# Substitutions in a nanobody against an Oscillospiraceae RNA-binding protein

The surface this nanobody covered was a stretch of loop and the helical region following it, toward the C-terminal end of an RNA-binding protein from Oscillospiraceae. The loop offered exposed backbone and a mix of charged and nonpolar side chains, and the helical part added a small hydrophobic patch. None of these binders was made or assayed, so every structure and binding effect below is a prediction.

Target sequence (possibly one domain of the protein): MELKGVVAKSAAGHDKDSFYLVVRDDGEFCYIADGRRRKLEKPKRKNKKHLKPTKTVVDVSSVKTDKQLRGILKAFNNSSEED

Starting nanobody: QVQLVESGGGLVQAGGSLRLSCAVSGRTSSSYPIGWFRQAPGKEREFVATISASGIIMLYADSVKGRFTISRDTAKNMVFLQMNSLKIEDTALYYCAVARRRSNIPRDGVEDYAYWGQGTQVTVSS

Modelled complex:
Amino acid sequence: MELKGVVAKSAAGHDKDSFYLVVRDDGEFCYIADGRRRKLEKPKRKNKKHLKPTKTVVDVSSVKTDKQLRGILKAFNNSSEED
Amino acid sequence: QVQLVESGGGLVQAGGSLRLSCAVSGRTSSSYPIGWFRQAPGKEREFVATISASGIIMLYADSVKGRFTISRDTAKNMVFLQMNSLKIEDTALYYCAVARRRSNIPRDGVEDYAYWGQGTQVTVSS
């Protein structure tokens, strides 16, 4: 399944339990970024089996900066939603 | 007063495509998430897809992910649902709705939506 644009939770490694944007999908592997440790310019390669996709999809072409990506993902990491 | 008018429904063969449109008017709908929901006969209204005010963040029900795409044109106050690879199970009355509250993340609950259109019928035949 194509995961480009999907927000996913990592199930393994140092990235475990944090949310990432899948910026590229190469079949068995994906490239993930969070605008912090995994910046848009240097996304980390991850096996898809180590990702837990969410229902949320982001228009990757509209995400231009690491700051913007951090903002998007921070909203997903918080259980308290803005009104 | 918010008004929503859905269009684009119809009869289509399984495997086919339709594009639904939702024209939103009234107070500033561009500040709120907007969603598509559907209701088949004898079933409760269920979440299909929702999109944030900015149009950058979308939610999809598992049953439609990969087949349906929600988008919006904020300048024209329009929201669209592109439905591909339609299945008989997609037959339903499709509603457009505006969220009760502003949010950075669109919500998938019927109870989070305050204003609803009249619906447009989608019928998928074999």
């Amino acid at each position: 399944m194509e995961l480009k644009g999907v927000v996913a939770k990592s199930a393994a490694g140092h990235d475990k339990d944090s949310f990432y944007l899948v910026v590229r999908d190469d079949g068995e592997f994906c490239y993930i970024a969070d605008g912090r440790r995994r910046k848009l310019e240097k996304p980390k390669r991850k096996n898809k089996k180590h990702l837990k996709p969410t229902k949320t999809v982001v228009d990757v072409s509209s995400v231009k900066t690491d700051k913007q990506l951090r903002g998007i993902l921070k909203a997903f990491n918080n259980s308290s939603e803005e009104d | 007063q918010v008004q929503l008018v859905e269009s684009g429904g119809g009869l289509v063969q399984a495997g086919g495509s339709l594009r639904l449109s939702c024209a939103v008017s009234g107070r500033t709908s561009s500040s709120y998430p907007i969603g598509w929901f559907r209701q088949a006969p004898g079933k409760e209204r269920e979440f299909v897809a929702t999109i944030s005010a900015s149009g950058i963040i979308m939610l999809y029900a598992d049953s439609v992910k990969g087949r349906f795409t929600i988008s919006r044109d904020t300048a024209k106050n329009m929201v669209f649902l592109q439905m591909n690879s339609l299945k008989i199970e997609d037959t339903a009355l499709y509603y457009c709705a505006v969220a009760r509250r502003r949010s950075n993340i669109p919500r998938d609950g019927v109870e989070d939506y305050a204003y609803w259109g009249q619906g447009t019928q989608v019928t998928v035949s074999s």

Numbering runs sequentially along each chain and follows no antibody scheme.

In the starting model, the binder's CDR2 lay along the target loop. Binder I56 and M58 made backbone-to-backbone hydrogen bonds with target D59 and V57, respectively, and framework residue Y60 did the same with target K55. Binder I56 also rested against target S62, I57 against I72, and L59 against K55 and T56. Framework K65 hydrogen-bonded to the backbone of target T54. From CDR3, I105 touched target A75, and D108 formed a salt bridge with target K55.

Each design was built on the best one so far, the current lead, and compared with it.

## Design 1: I56→G/R101→S/S103→N/N104→D

Once I56→G/R101→S/S103→N/N104→D was adopted, the binder was predicted to hold the target far more loosely. No reliable bound position emerged.

The three CDR3 residues had made no steady contact, whereas I56 had bonded to target D59 and leaned on S62. Glycine removes that side chain and makes the backbone more flexible, so it was a plausible culprit, but the four substitutions could not be separated. The starting nanobody remained the lead.

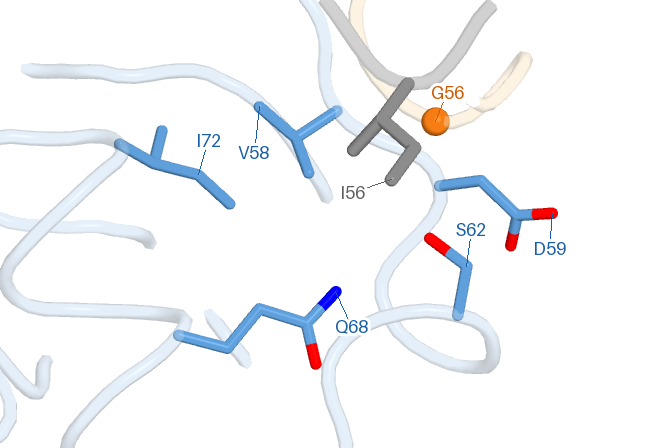
Binder I56→G near target V58, D59, S62, Q68 and I72, with the old side chain gray, the new one orange and target residues blue. Each close-up shows one of several predicted models, with close polar atoms joined by dashes; only those that persist from model to model count as bonds in the text.

## Design 2: L59→V

Per the model, L59→V probably boosted affinity for the target.

This CDR2 valine touched target K55 and T56 just as leucine had, so the contacts alone did not explain the gain. Valine branches at its beta carbon, right beside the backbone, and favors an extended chain. That may have suited a segment that paired with the target through backbone hydrogen bonds. V59 was carried forward.

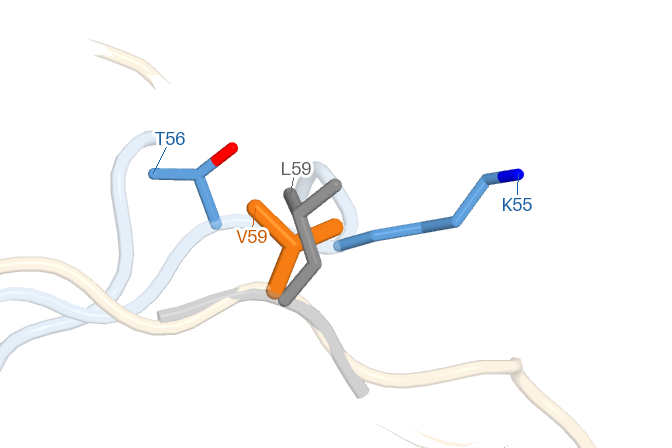
Binder L59→V beside target K55 and T56.

## Design 3: I56→A/I57→V/V59→G/D108→Y

Benchmarked against the current lead, I56→A/I57→V/V59→G/D108→Y ranked far lower for predicted binding. The model could not place it on the target with any certainty.

Three CDR2 side chains shrank at once, reducing the surface available to target S62, I72, K55 and T56. In CDR3, tyrosine removed the charge that had paired with target K55. Any of these could have contributed, and none was kept.

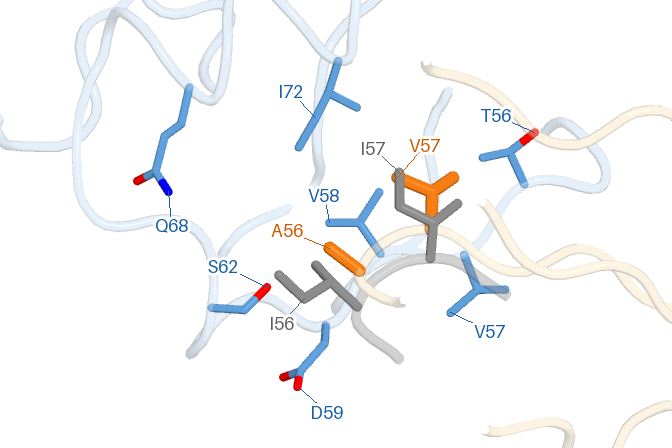
Binder I56→A/I57→V with target T56, V57, V58, D59, S62, Q68 and I72.

## Design 4: I57→L

With I57→L installed, the nanobody was expected to be a much inferior binder.

Leucine still reached target I72 and added contact with V58, but binder I105 lost the contact it had with target F76 in the lead. Leucine and isoleucine are the same size and branch at different carbons, so the problem was probably shape, perhaps through a shift in how CDR3 sat on the helix. I57 stayed.

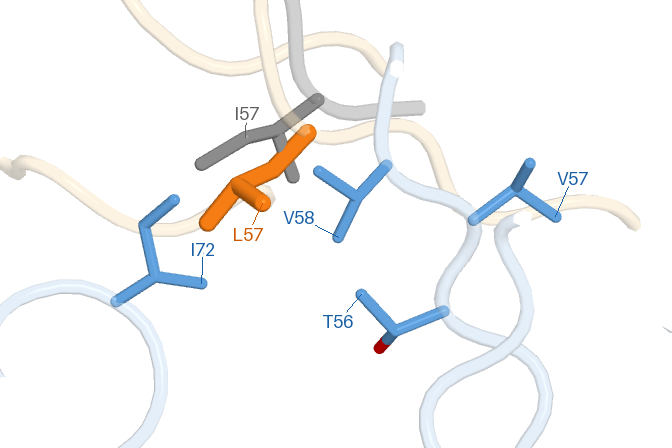
Binder I57→L among target T56, V57, V58 and I72.

## Design 5: M58→W/V59→I/I105→V/D108→W

By the model's reckoning, M58→W/V59→I/I105→V/D108→W was a stronger binder than the current lead.

In CDR2, W58 kept methionine's backbone bond and side-chain contact with target V57, and its broad ring also reached D59. I59 stayed on target K55 and T56. In CDR3, V105 touched target I72, A75 and F76, where isoleucine had touched only F76. W108 gave up the salt bridge and made no steady contact.

Elsewhere, binder I57 gained target V58, and binder N104 hydrogen-bonded to the backbone of target G71. Framework residues Y60 and K65 lost their contacts. Broader nonpolar packing may have outweighed the lost polar bonds, though no single substitution could be credited. All four entered the lead.

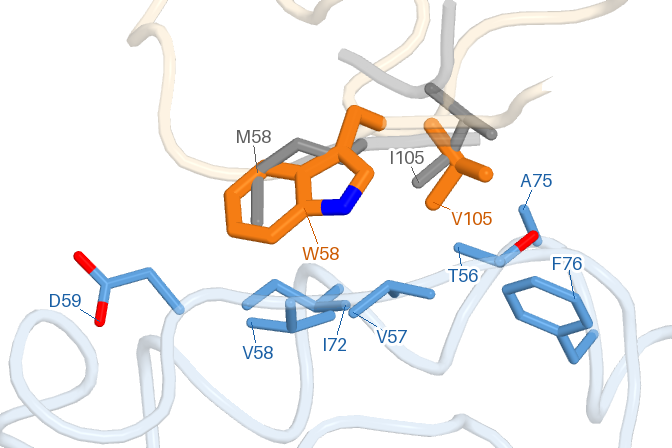
Binder M58→W/I105→V with target T56, V57, V58, D59, I72, A75 and F76.

## Design 6: I57→L

On this new background, I57→L yielded a binder predicted to grip the target less firmly than the current lead.

Leucine kept target V58 and I72 and added T56, while binder W58 picked up target V58. However, binder N104 lost its bond to target G71, and V105 lost I72. As in design 4, extra contact around CDR2 came with lost contact between CDR3 and the helix, suggesting that isoleucine let both loops fit together better. It was retained.

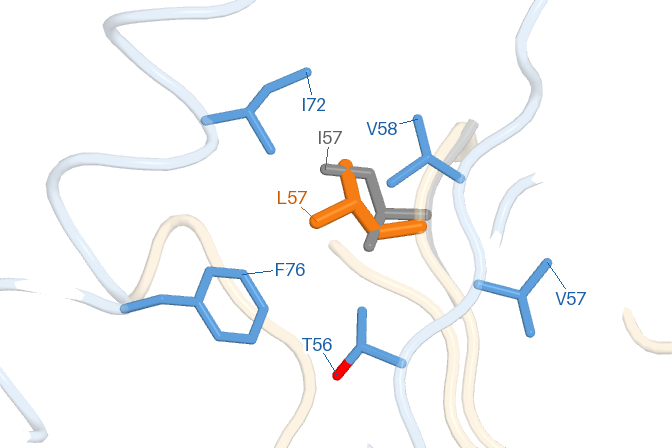
Binder I57→L with target T56, V57, V58, I72 and F76.

## Design 7: W58→R

After adopting W58→R, the nanobody bound far more loosely in the prediction, with no dependable placement on the target.

Tryptophan had covered target V57 and D59. Arginine might look like a natural partner for that aspartate, but it is flexible and costly to pull out of water. Both methionine and tryptophan had supported a bound model, so covering V57 with a largely nonpolar group probably mattered more than matching the charge. The lead kept W58.

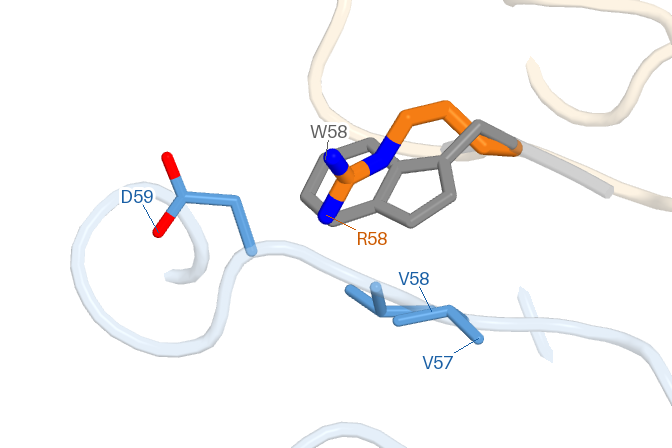
Binder W58→R near target V57, V58 and D59.

## Design 8: I56→S

According to the model, I56→S probably lowered affinity sharply. The bound arrangement became too uncertain to read contacts from.

Serine could in principle make the same backbone bond to target D59, but it lacks the bulk that isoleucine had set against target S62. This single substitution suggested that the side chain helped hold the backbone pairing in place, consistent with the glycine and alanine designs. It was discarded.

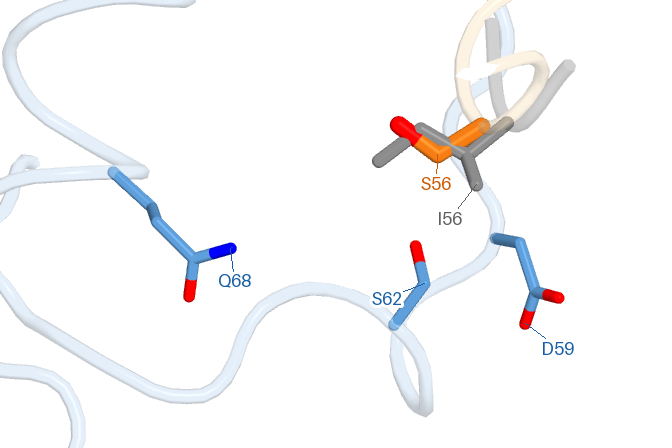
Binder I56→S near target D59, S62 and Q68.

## Design 9: S54→F

Set against the current lead, S54→F ranked far lower for computed binding. No trustworthy complex was obtained.

Binder S54 had made no steady target contact, so no lost interaction explained this. A large aromatic ring may have disturbed the CDR2 turn leading into residues 56 to 59. Serine was kept.

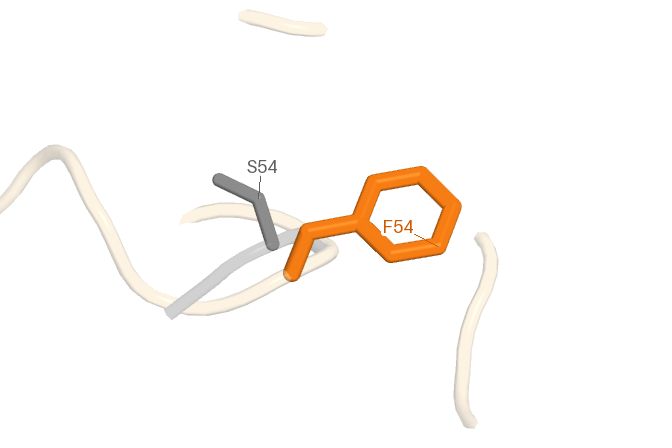
Binder S54→F, with no target residue close enough to be drawn.

## Design 10: P106→L

With P106→L in place, the nanobody was predicted to be a superior binder.

Neither residue at this CDR3 position made steady contact with the target, but the neighbors rearranged. Binder W108 now lay against target K55, V105 lost target I72, and N104's hydrogen bond moved from the backbone of target G71 to that of I72. Proline restricts the backbone, so replacing it may have let CDR3 settle differently and bring the tryptophan ring onto the lysine. L106 joined the lead.

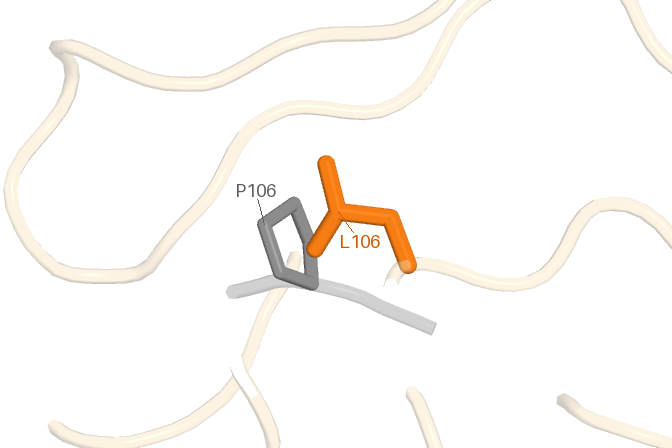
Binder P106→L, with no target residue near enough to be shown.

## Design 11: R101→N

As the model judged it, R101→N was a weaker binder than the current lead.

Neither side chain at this CDR3 position touched the target steadily, so the contacts left the drop unexplained. An effect on loop shape or long-range electrostatics was possible. R101 stayed.

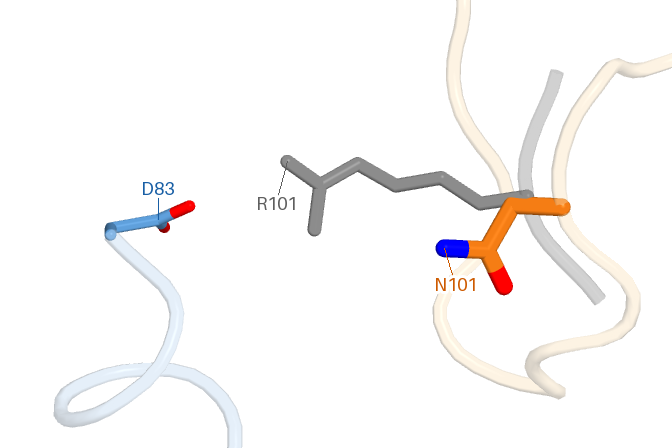
Binder R101→N with target D83.

## Design 12: N104→L

N104→L gave a binder expected to grip the target less firmly than the current lead.

Asparagine had hydrogen-bonded to the backbone of target I72. Leucine rested against the same residue but has no polar group to make that bond. A new salt bridge between binder D62 and target K55 evidently did not compensate. The directional bond seemed more useful here than added nonpolar contact, and N104 was retained.

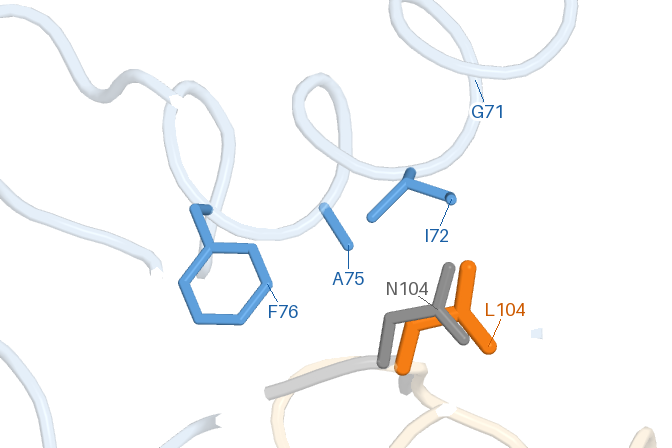
Binder N104→L beside target G71, I72, A75 and F76.

## Design 13: I59→F

Once I59→F was introduced, the modelled binder held the target far more loosely.

Phenylalanine kept target K55 but lost T56, and binder W108 lost its own contact with K55. The salt bridge from binder D62 to target K55 appeared here too. The ring may have been a poor fit where positions 59 and 108 shared the lysine. The substitution was dropped.

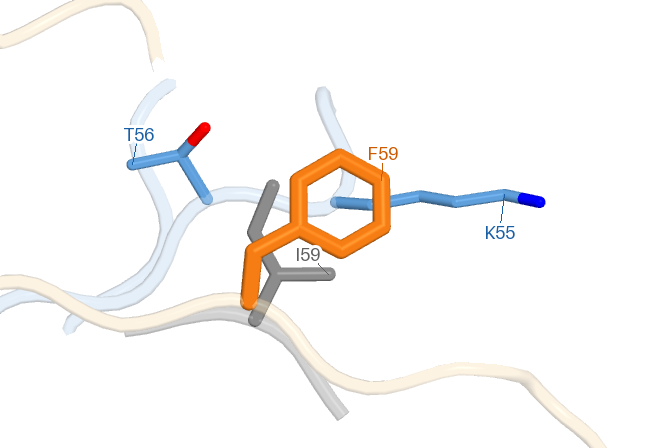
Binder I59→F beside target K55 and T56.

## Design 14: R100→Y

Per the model, R100→Y probably left affinity about where it was.

Neither arginine nor tyrosine made steady target contact from this CDR3 position, which fitted the neutral result. With no clear gain, the lead kept R100.

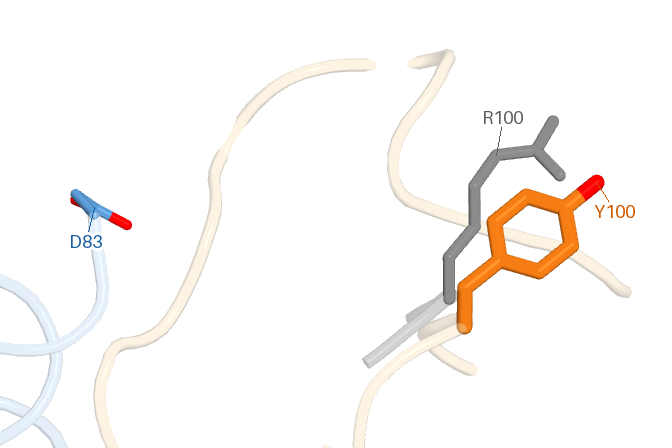
Binder R100→Y with target D83.

## Design 15: I56→V/R101→K/N104→D/W108→Y

Compared with the current lead, I56→V/R101→K/N104→D/W108→Y ranked far lower for predicted binding.

Much looked unchanged. Binder V56 kept the bond to target D59 and the contact with S62, Y108 still lay on target K55, and K101 made no steady contact. The clearest difference was D104, which lost the hydrogen bond to target I72 and only grazed T56, A75 and F76.

Unlike asparagine, a charged aspartate cannot donate a hydrogen bond to a backbone carbonyl. That was a reasonable suspect, although the other substitutions could have shared the blame. None was carried forward.

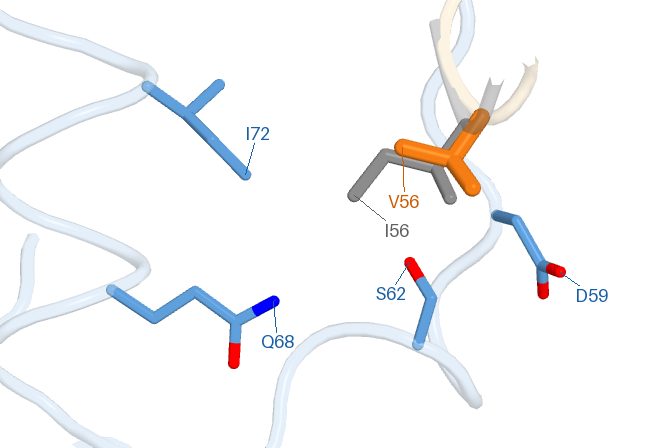
Binder I56→V near target D59, S62, Q68 and I72.

## Design 16: I59→L

With I59→L installed, the nanobody was expected to be a markedly inferior binder.

Like phenylalanine, leucine kept target K55 but lost T56, and binder W108 came off K55. Leucine had reached T56 in the starting nanobody, so that loss depended on the background. Even there, however, valine had ranked higher. Together these results pointed to a preference for beta branching, and I59 stayed.

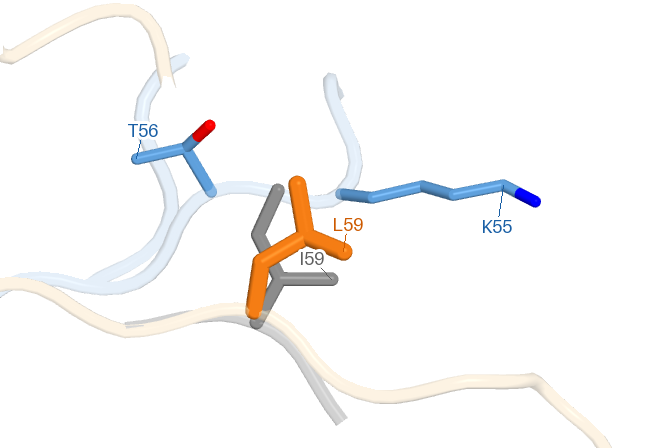
Binder I59→L beside target K55 and T56.

## The final design

The best binder was design 10, carrying M58→W/L59→I/I105→V/P106→L/D108→W relative to the start. It ranked far above the starting nanobody for predicted binding, and its interface was modelled with confidence.

Final sequence: QVQLVESGGGLVQAGGSLRLSCAVSGRTSSSYPIGWFRQAPGKEREFVATISASGIIWIYADSVKGRFTISRDTAKNMVFLQMNSLKIEDTALYYCAVARRRSNVLRWGVEDYAYWGQGTQVTVSS

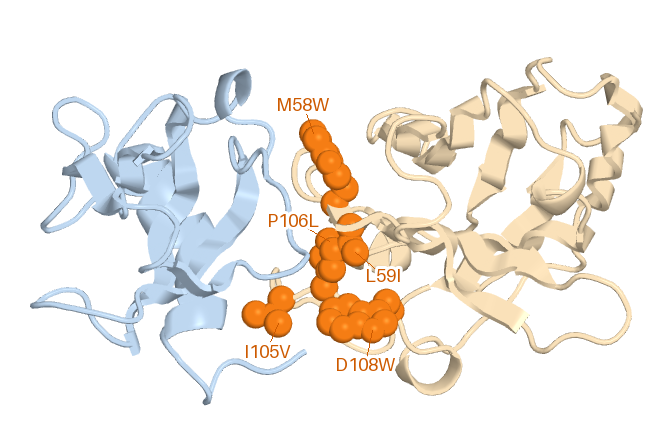
The whole final complex, with the target pale blue, the binder pale orange and side chains that differ from the start as orange spheres.

## What this target wants from a binder

The predictions favored a CDR2 that paired with the target loop, with backbone bonds from binder 56 to target D59 and from binder 58 to target V57. They preferred isoleucine at 56 against target S62, and at 57 against target V58 and I72. Position 58 suited a large, mostly nonpolar side chain over target V57 and D59, while 59 suited a beta-branched one against target K55 and T56.

In CDR3, the favored arrangement had N104 bonding to the backbone of target I72, V105 on target A75 and F76, and W108 on target K55. V105 and W108 arrived with other substitutions, so their individual value remained uncertain. Away from direct contact, the predictions preferred leucine to proline at 106 and arginine to asparagine at 101.

The predictions argued against phenylalanine at binder 54, serine at 56, arginine at 58, phenylalanine at 59, and leucine at 57, 59 or 104. On this surface, side-chain shape appeared to matter as much as hydrophobicity, and even exchanging isoleucine for leucine could cost a great deal of predicted binding.